# Mutating a minibinder against an Rrf2 family regulator

The target is an Rrf2 family transcriptional regulator from unclassified Lentisphaerota, possibly a single domain of it.

Target sequence: MSSILKISEAVSLAIHAVIITALRDGERVSTSEIAEAIDASGAHLSKVMQRLVKAGLVKSNRGPGGGFVLADKPSKIKLVDIYLAIEGSFPHSNCLFEKKICGKSECFLGGFLKKINTECSDYFKNTTIADLISSGGK

Starting binder: GESEEEMIRMIEEALDELKKKLKRQRKEFKKRGKKGGYYHRFLDNFFIRFFEILLRLLEEAEEHVRERLKKAKS

Folding the sequences together gives this model.
């Protein structure tokens, strides 16, 4: 497992789907509409949407005219919420190696890997879907 | 010594491999952004900026490792 936070295809797909849903401004959007908008496999997207529903980030309706809406305002949905809904946890290792190769108590990187992981997690914790929509519109 | 120097070289190789992986991911997202619609460009610009932040920090780590290697040789 990587010691640095990285963006999987599933996480990328989840963020895209939430943005498309947010742009509908309270109107329901179907899996088919989202898949078409982001050029994604309907099967893969369906699994991603199920995880987002389970995490309470989107709401699902059944039947004809069904679809998805956001469970909250875009300004309250953070990238970290989506990341954790898909991946379950952030990376928590502060070493590049899966096996220790260093016998010293002080890391040669000077804690730099911890700094990278902290800055990445802070970015995800402090960036909302509203922020992404605002920055992307320019 | 040489044992410390060898360990530092292993760290340099690991950082280089990580940097190559991140550059590949950034390149993949850039290609997808160019082919996708407006909403893909929003997200791909975000991921490109995210990868740029990571790559900048990795370059700082590489400089730190190089400084440690110089001290270990002297």
């Amino acid at each position: 497992m990587s010691s640095i936070l990285k963006i999987s295809e599933a996480v990328s797909l989840a963020i895209h789907a939430v943005i498309i849903t947010a742009l509908r401004d309270g109107e329901r959007v179907s899996t088919s509409e989202i898949a078409e908008a982001i050029d994604a496999s309907g099967a893969h997207l369906s699994k991603v949407m199920q995880r987002l529903v389970k995490a309470g980030l989107v709401k699902s309706n059944r039947g004809p005219g069904g679809g998805f809406v956001l469970a909250d305002k875009p300004s309250k949905i953070k990238l970290v919420d989506i990341y954790l809904a898909i991946e379950g946890s952030f990376p928590h290792s502060n070493c590049l190696f899966e096996k220790k190769i260093c016998g010293k108590s002080e890391c040669f990187l000077g804690g730099f890997l911890k700094k990278i992981n902290t800055e990445c997690s802070d970015y995800f914790k402090n960036t909302t879907i509203a922020d992404l929509i605002s920055s992307g519109g320019k | 010594g040489e044992s410390e120097e060898e360990m530092i070289r292993m760290i340099e190789e690991a950082l280089d491999e990580l940097k190559k992986k991140l550059k590949r991911q950034r390149k993949e997202f850039k290609k997808r952004g160019k082919k996708g619609g407006y909403y893909h460009r929003f997200l791909d610009n975000f991921f490109i900026r995210f990868f740029e932040i990571l790559l900048r920090l990795l370059e700082e780590a590489e400089e730190h490792v190089r400084e440690r290697l110089k001290k270990a040789k002297s």

Every structure and effect reported here comes from a prediction model's view of the interface, not from measurement.

## Design 1

R32->Q/A61->M made the starting binder more likely to bind, by the model, and became the current lead. On binder helix 2, A61 had touched only target F112, while methionine also reached L109, L113 and I116. On helix 1, Q32 gave up a salt bridge to target E9. Filling the hydrophobic patch plausibly outweighed that loss, though neither mutation was tested alone.

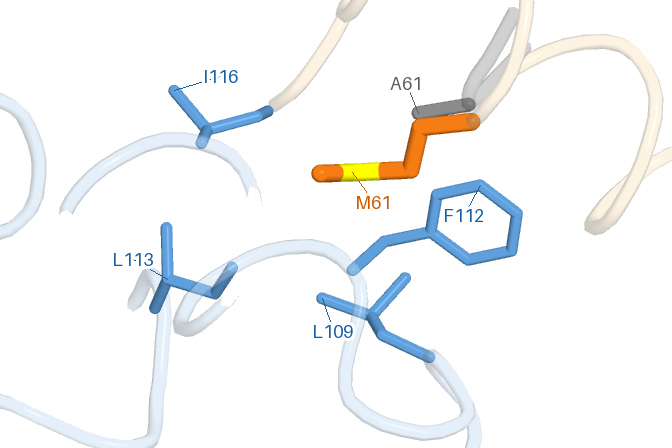
A61->M beside target L109, F112, L113 and I116, with the old side chain gray, the new one orange and target residues blue. Only one of the repeated predictions is pictured each time, with dashes for its possible hydrogen bonds; only those that persist from model to model count as bonds in the text.

## Design 2

A14->R/L57->N/L58->Y raised the predicted likelihood of binding again and took over as the current lead. On helix 1, arginine's long stem added target L96 to alanine's contact with F97. On helix 2, N57 stayed against target I116 while hydrogen bonding to K115 and E119, charged neighbors that suit an amide. Y58 settled against target I4, which leucine had only grazed.

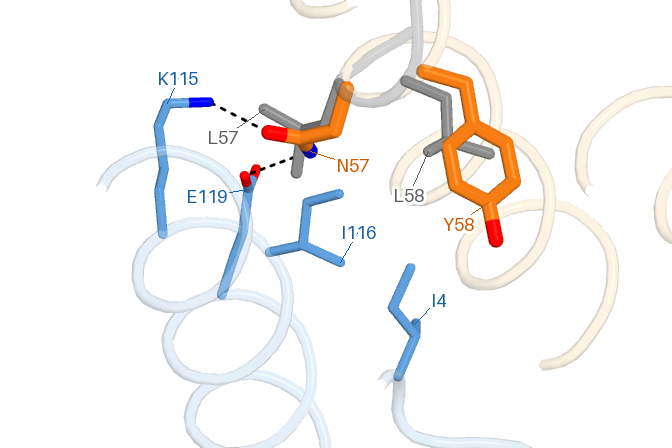
L57->N/L58->Y with target I4, K115, I116 and E119.

## Design 3

With F50->L/R68->M, the model rated binding about as likely as before, so the current lead stayed. In mid-helix 2, leucine kept target I7, Y123 and F124 but let go of L5, K6 and C120. M68 rested on target F108, as arginine had. Position 50 apparently could manage with a smaller hydrophobic side chain.

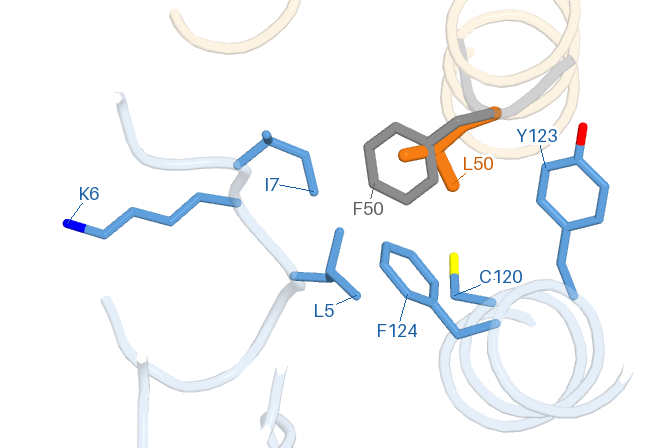
F50->L among target L5, K6, I7, C120, Y123 and F124.

## Design 4

I11->Y/L15->E was far less likely to bind, by the model, and was dropped. On helix 1, I11 had lain against target F108 and L109, and L15 against L96. The variant could not be placed reliably, so its contacts are unknown. A bulky ring and a carboxylate may simply have fitted these greasy loops poorly.

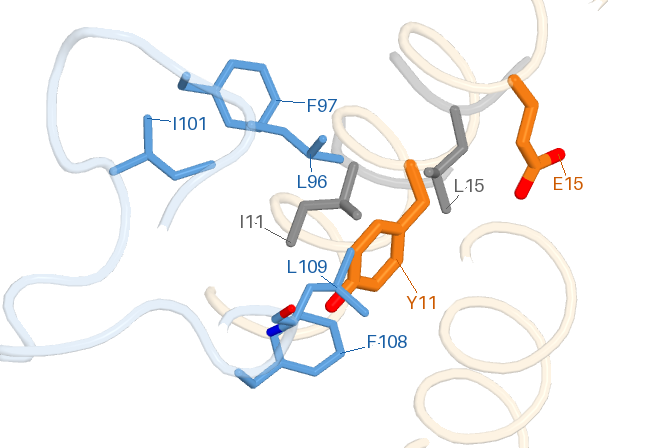
I11->Y/L15->E laid onto the earlier pose, near target L96, F97, F108 and L109.

## Design 5

For F46->W/F50->L/I53->V/L54->R, all on helix 2, binding became much less likely in the model, and the current lead stood. F46 had nestled among target I7, L79, Y123, F124 and L132, but tryptophan kept only L79 and L132. V53 lost target E119 and Y123, and R54 lost I116 while bringing charge beside C120. Since F50->L had been tolerated in design 3, the other mutations were the likelier culprits.

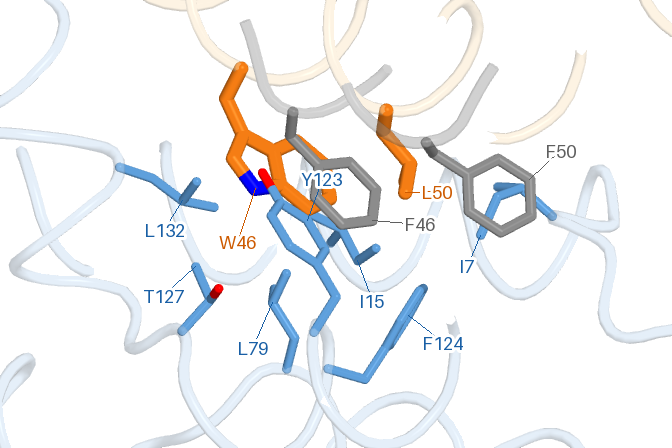
F46->W/F50->L with target I7, L79, Y123, F124 and L132.

## Design 6

R41->F/N45->F/F47->I sharply lowered the modelled chance of binding and was discarded. R41 and N45 had only brushed the target, near its C-terminal tail. Their aromatic replacements found little to hold: F41 met target G136, and F45 had no lasting partner. Meanwhile, I47 nearly lost phenylalanine's contact with target I7, so the design may have traded useful packing for exposed hydrophobic surface.

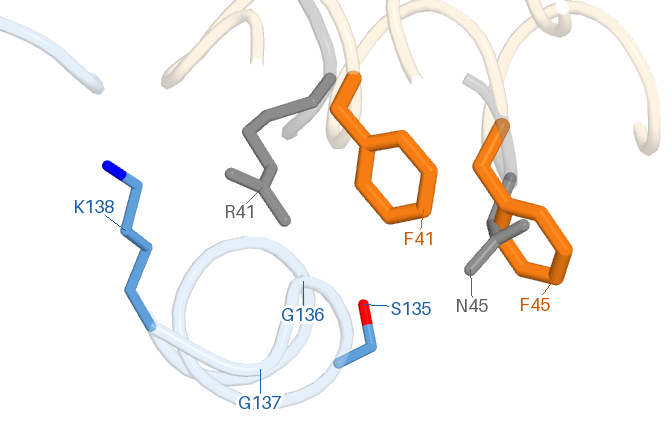
R41->F/N45->F beside target S135, G136, G137 and K138.

## Design 7

The model judged F42->Y/F46->H/R49->I/F50->N far less likely to bind, and none was kept. Early in helix 2, F42 had sat against target I19, L23, I133 and G136, whereas tyrosine met only G136 and G137. H46 hydrogen bonded to target Y123 but lost I7, L79 and F124. N50 retained only Y123, and I49 lost arginine's contact with that ring. Polar groups probably suited this hydrophobic surface poorly.

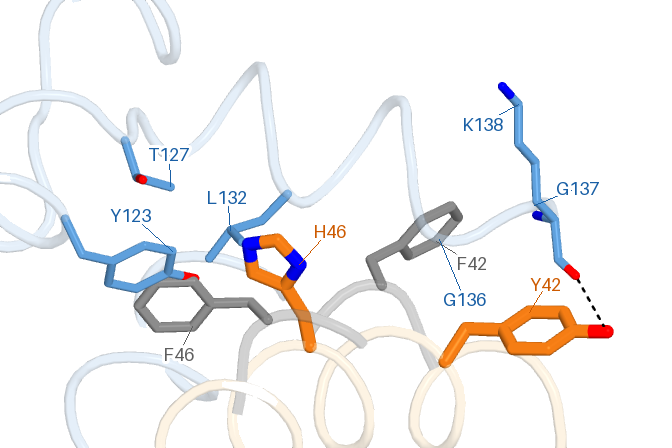
F42->Y/F46->H near target Y123, L132, G136 and G137, with the old binder laid onto the new pose.

## Design 8

R14->N/F42->H/L54->M/R68->P left the binder much less likely to bind in the prediction and was set aside. N14 no longer reached target L96 or F97, and H42 merely skimmed D131, L132 and G136. P68, a poor helix former, lost target F108. M54 added target I4 to leucine's contacts, but any benefit was apparently swamped.

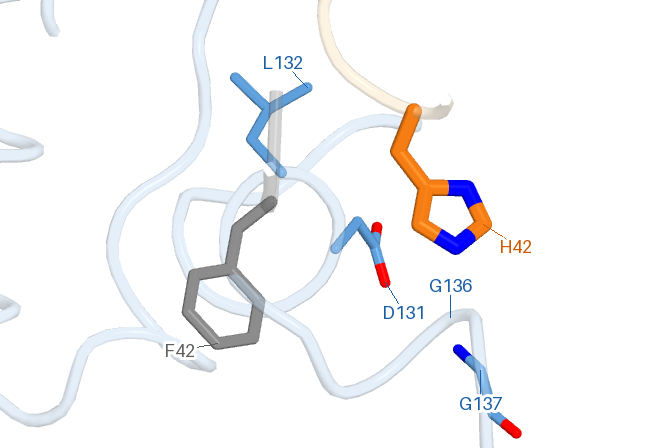
F42->H near target D131, L132 and G136, with the old binder laid onto the new pose.

## Design 9

After F42->Y/F46->I/N57->A, predicted binding was far less likely, so the current lead remained. Tyrosine again left the target's I19/L23 patch, this time for K138. I46 kept the backbone hydrogen bond to target Y123 but packed only against L132, suggesting that a branched side chain could not stand in for the flat ring. A57 could not hydrogen bond to target K115 or E119.

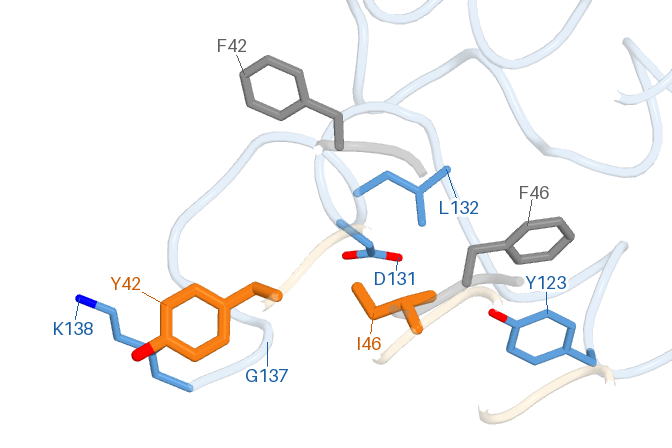
F42->Y/F46->I near target Y123, L132 and K138, with the old binder laid onto the new pose.

## Design 10

R41->L/L54->Y/E60->A came out much less likely to bind, by the model, and was not retained. Y54 kept target I116 and C120, added I4 and L5, and hydrogen bonded to the L5 backbone. L41 met target G136. However, A60 traded the salt bridge to target K115 for contact with F112, and binder F42 slipped off L23 and I133. Those losses may have mattered more than the new contacts.

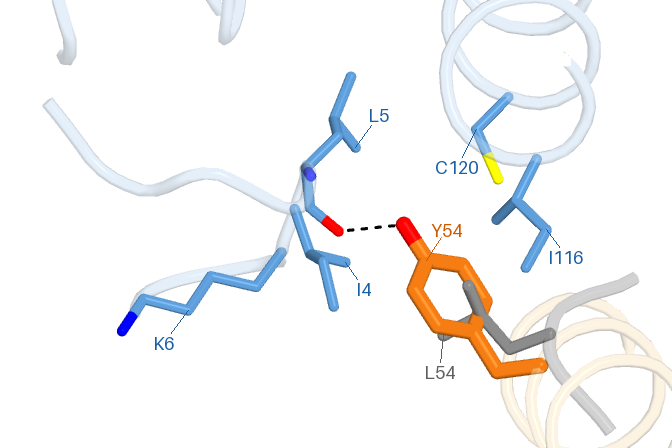
L54->Y among target I4, L5, I116 and C120.

## Design 11

F42->I/N45->Y/F50->K cut the computed likelihood of binding steeply and was rejected. The model found no dependable arrangement for the complex. Two phenylalanines had gone at once, and lysine put a charge where F50 had lain against target I7 and F124, a plausible problem. N45 had had little contact to lose.

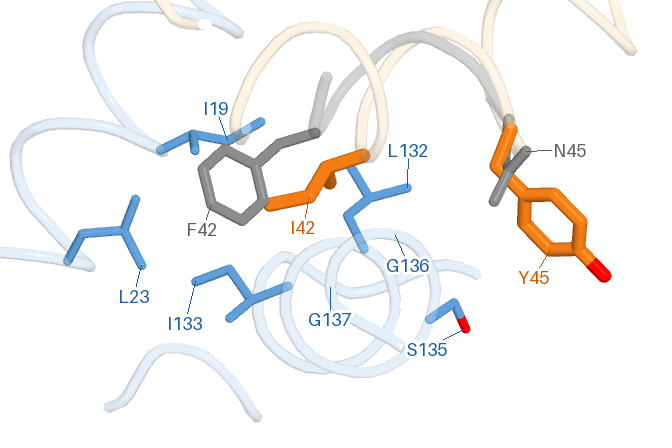
F42->I/N45->Y with target I19, L23, I133 and S135.

## Design 12

By the model, M7->D/Y39->E/F42->L/R49->K was less likely to bind, and the current lead held. On helix 1, D7 almost lost methionine's contact with target I101 and C102. E39 kept target L23 but lost I20, A37 and I38, while L42 held only I133. K49 still lay on target Y123. Acids facing nonpolar patches and thinner packing at 42 could each have contributed.

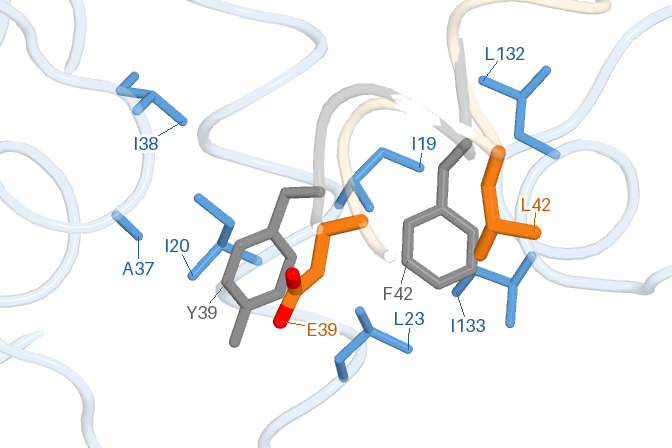
Y39->E/F42->L with target I19, I20, L23, A37, I38 and I133.

## Design 13

With F42->A/L43->M/Y58->G, the modelled odds of binding fell a long way, and the design was dropped. A42 touched target I19 and L132 but lost L23 and I133. G58 lost target I4 and may have loosened helix 2. M43 matched leucine's contacts with target I15, H16 and I19, making the two truncations the more probable cause.

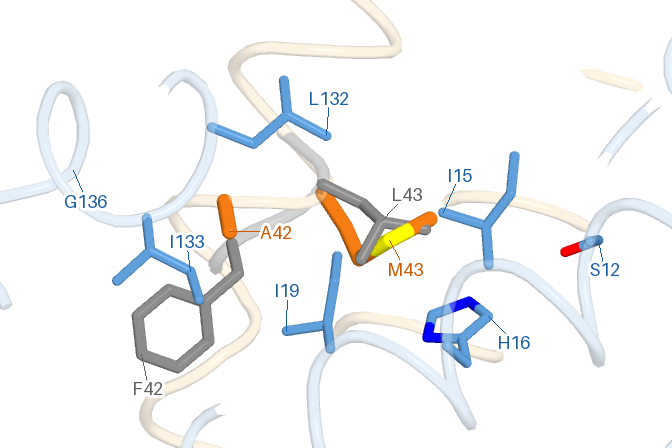
F42->A/L43->M with target I15, H16, I19, L132 and I133.

## Design 14

I11->F/N57->L/M61->L made binding less likely in the model and was not carried forward. F11 added target L96 and F97 to isoleucine's contacts, and L61 kept L109 and F112. L57 still touched target I116 and E119 but could not hydrogen bond to K115 or E119. That loss might explain the decline, although the mutations were not separated.

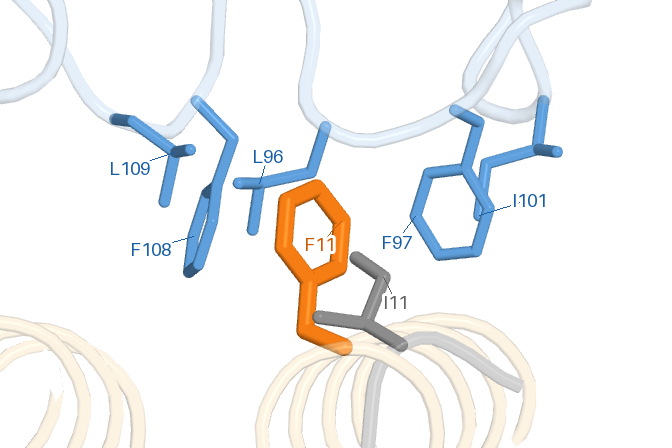
I11->F among target L96, F97, F108 and L109.

## Design 15

R41->K/I53->V was also predicted less likely to bind, leaving the current lead in place. K41 kept the charge and touched target G136. The shorter V53 kept target E119 but lost Y123, as in design 5. Binder Y39 and L43 shed contacts too, so these conservative swaps may have shifted the fit of helix 2.

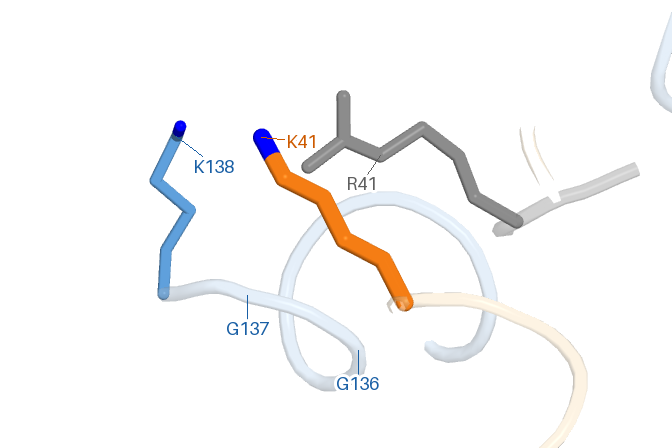
R41->K near target G136, G137 and K138, with the old binder laid onto the new pose.

## Design 16

M7->L/Y39->A/L43->F/F50->L was more likely to bind, by the model, and became the current lead. L7 preserved contact with target I101 and C102, and L50 lay against L5, I7 and F124. F43 kept target I15 and H16, exchanging I19 for S12. A39 retained only target I20, but neighboring binder H40 gained a hydrogen bond to H16 and contact with I38. A smaller residue at 39 and a larger one at 43 perhaps seated this end of the helix better.

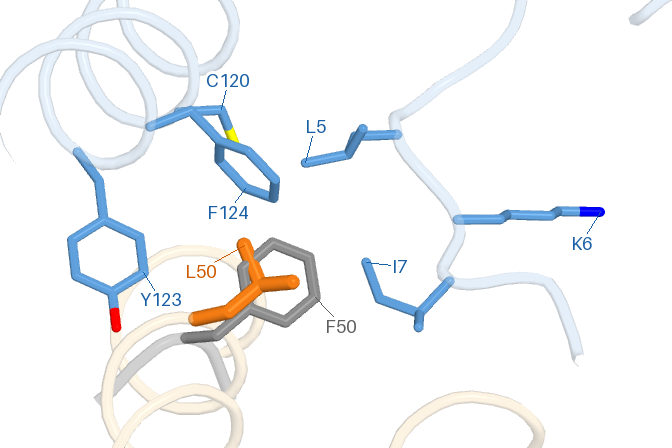
F50->L with target L5, I7, C120, Y123 and F124.

## Design 17

For L15->F/F46->Y/L54->M/R68->G, the model gave a much lower likelihood of binding, and none was adopted. F15 still touched target L96. Y46 kept target I7, Y123 and F124 but lost I15, L79 and L132, suggesting that even an added hydroxyl fitted this pocket poorly. M54 lost target C120 and only grazed I116, and G68 hardly reached F108.

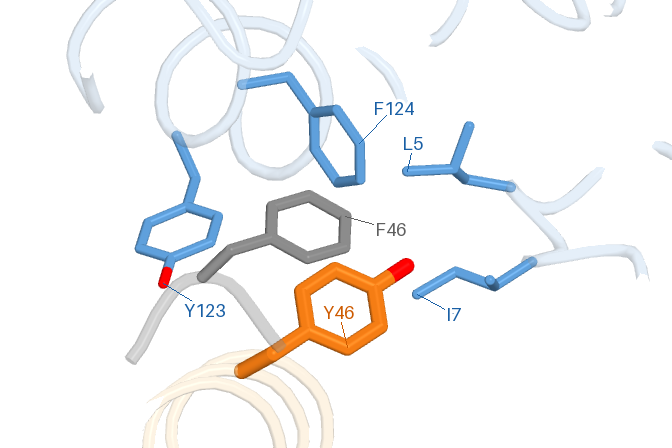
F46->Y near target L5, I7, Y123 and F124, with the old binder laid onto the new pose.

## Design 18

L18->F/F42->W/L54->I/Y58->Q proved far less likely to bind in the model and was discarded. On helix 1, F18 picked up target I4, but Q58 lost that same residue and I116. W42 met target H16 and I19 while leaving L23, I133 and G136, and I54 only brushed I116. Hydrophobicity alone apparently did not suffice at 42 and 54.

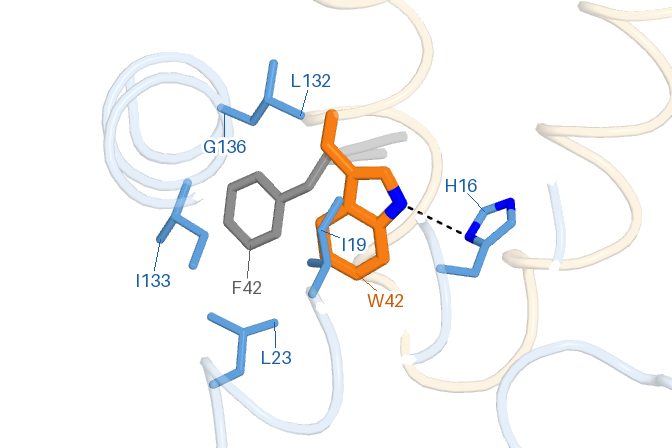
F42->W with target H16, I19, L23, I133 and G136.

## Design 19

F29->S/H64->G made predicted binding much less likely, and the current lead stayed. S29, on helix 1, lost target S12. Near the end of helix 2, G64 lost target F108 and scarcely touched F112. Binder I11 and R14 also came away from target F108 and L96, so removing the histidine may have loosened the wider grip on those loops.

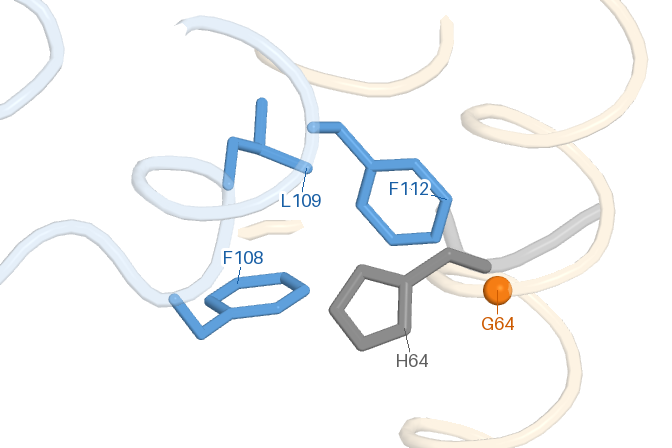
H64->G beside target F108, L109 and F112.

## What the predictions favor

Design 16 was the best overall, with a confidently modelled interface and a far higher predicted likelihood of binding than the start. It carried M7->L/A14->R/R32->Q/Y39->A/L43->F/F50->L/L57->N/L58->Y/A61->M.

Final binder: GESEEELIRMIEERLDELKKKLKRQRKEFKKQGKKGGYAHRFFDNFFIRLFEILLRNYEEMEEHVRERLKKAKS

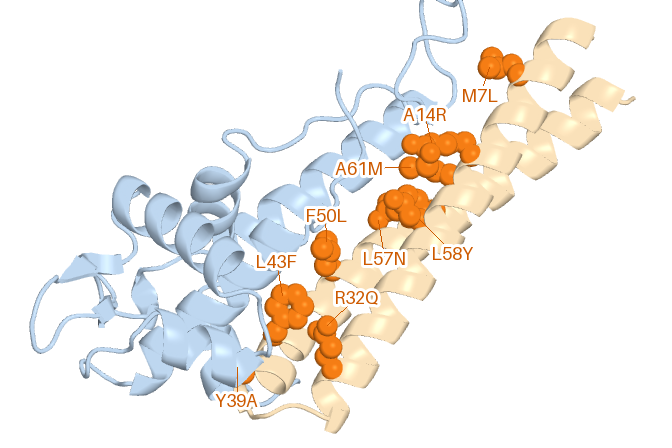
The whole final complex, with the target pale blue, the binder pale orange and side chains that differ from the start as orange spheres.

The predictions favored a closely fitted hydrophobic face on helix 2. Binder F42 covered target I19, L23 and I133, while F46 filled the pocket around L79, Y123, F124 and L132. Every design that replaced either ring, or L54 over target I116 and C120, fared worse, though always with other mutations present. Position 50 accepted phenylalanine or leucine. The best design also had I53 on target Y123, Y58 on I4, and M61 and H64 around F112.

On helix 1, the model favored nonpolar residues at 7, 11 and 15, plus the long stem of R14, against the target loops bearing L96, F97, I101 and F108. Polar side chains suited places with a partner: binder N57 and E60 by target K115, N57 also by E119, and H40 by H16.

The predictions argued against charged or polar groups in the hydrophobic patches, glycine or proline at contact positions in helix 2, and extra hydrophobic bulk at 41 and 45, where the target offered little to pack against.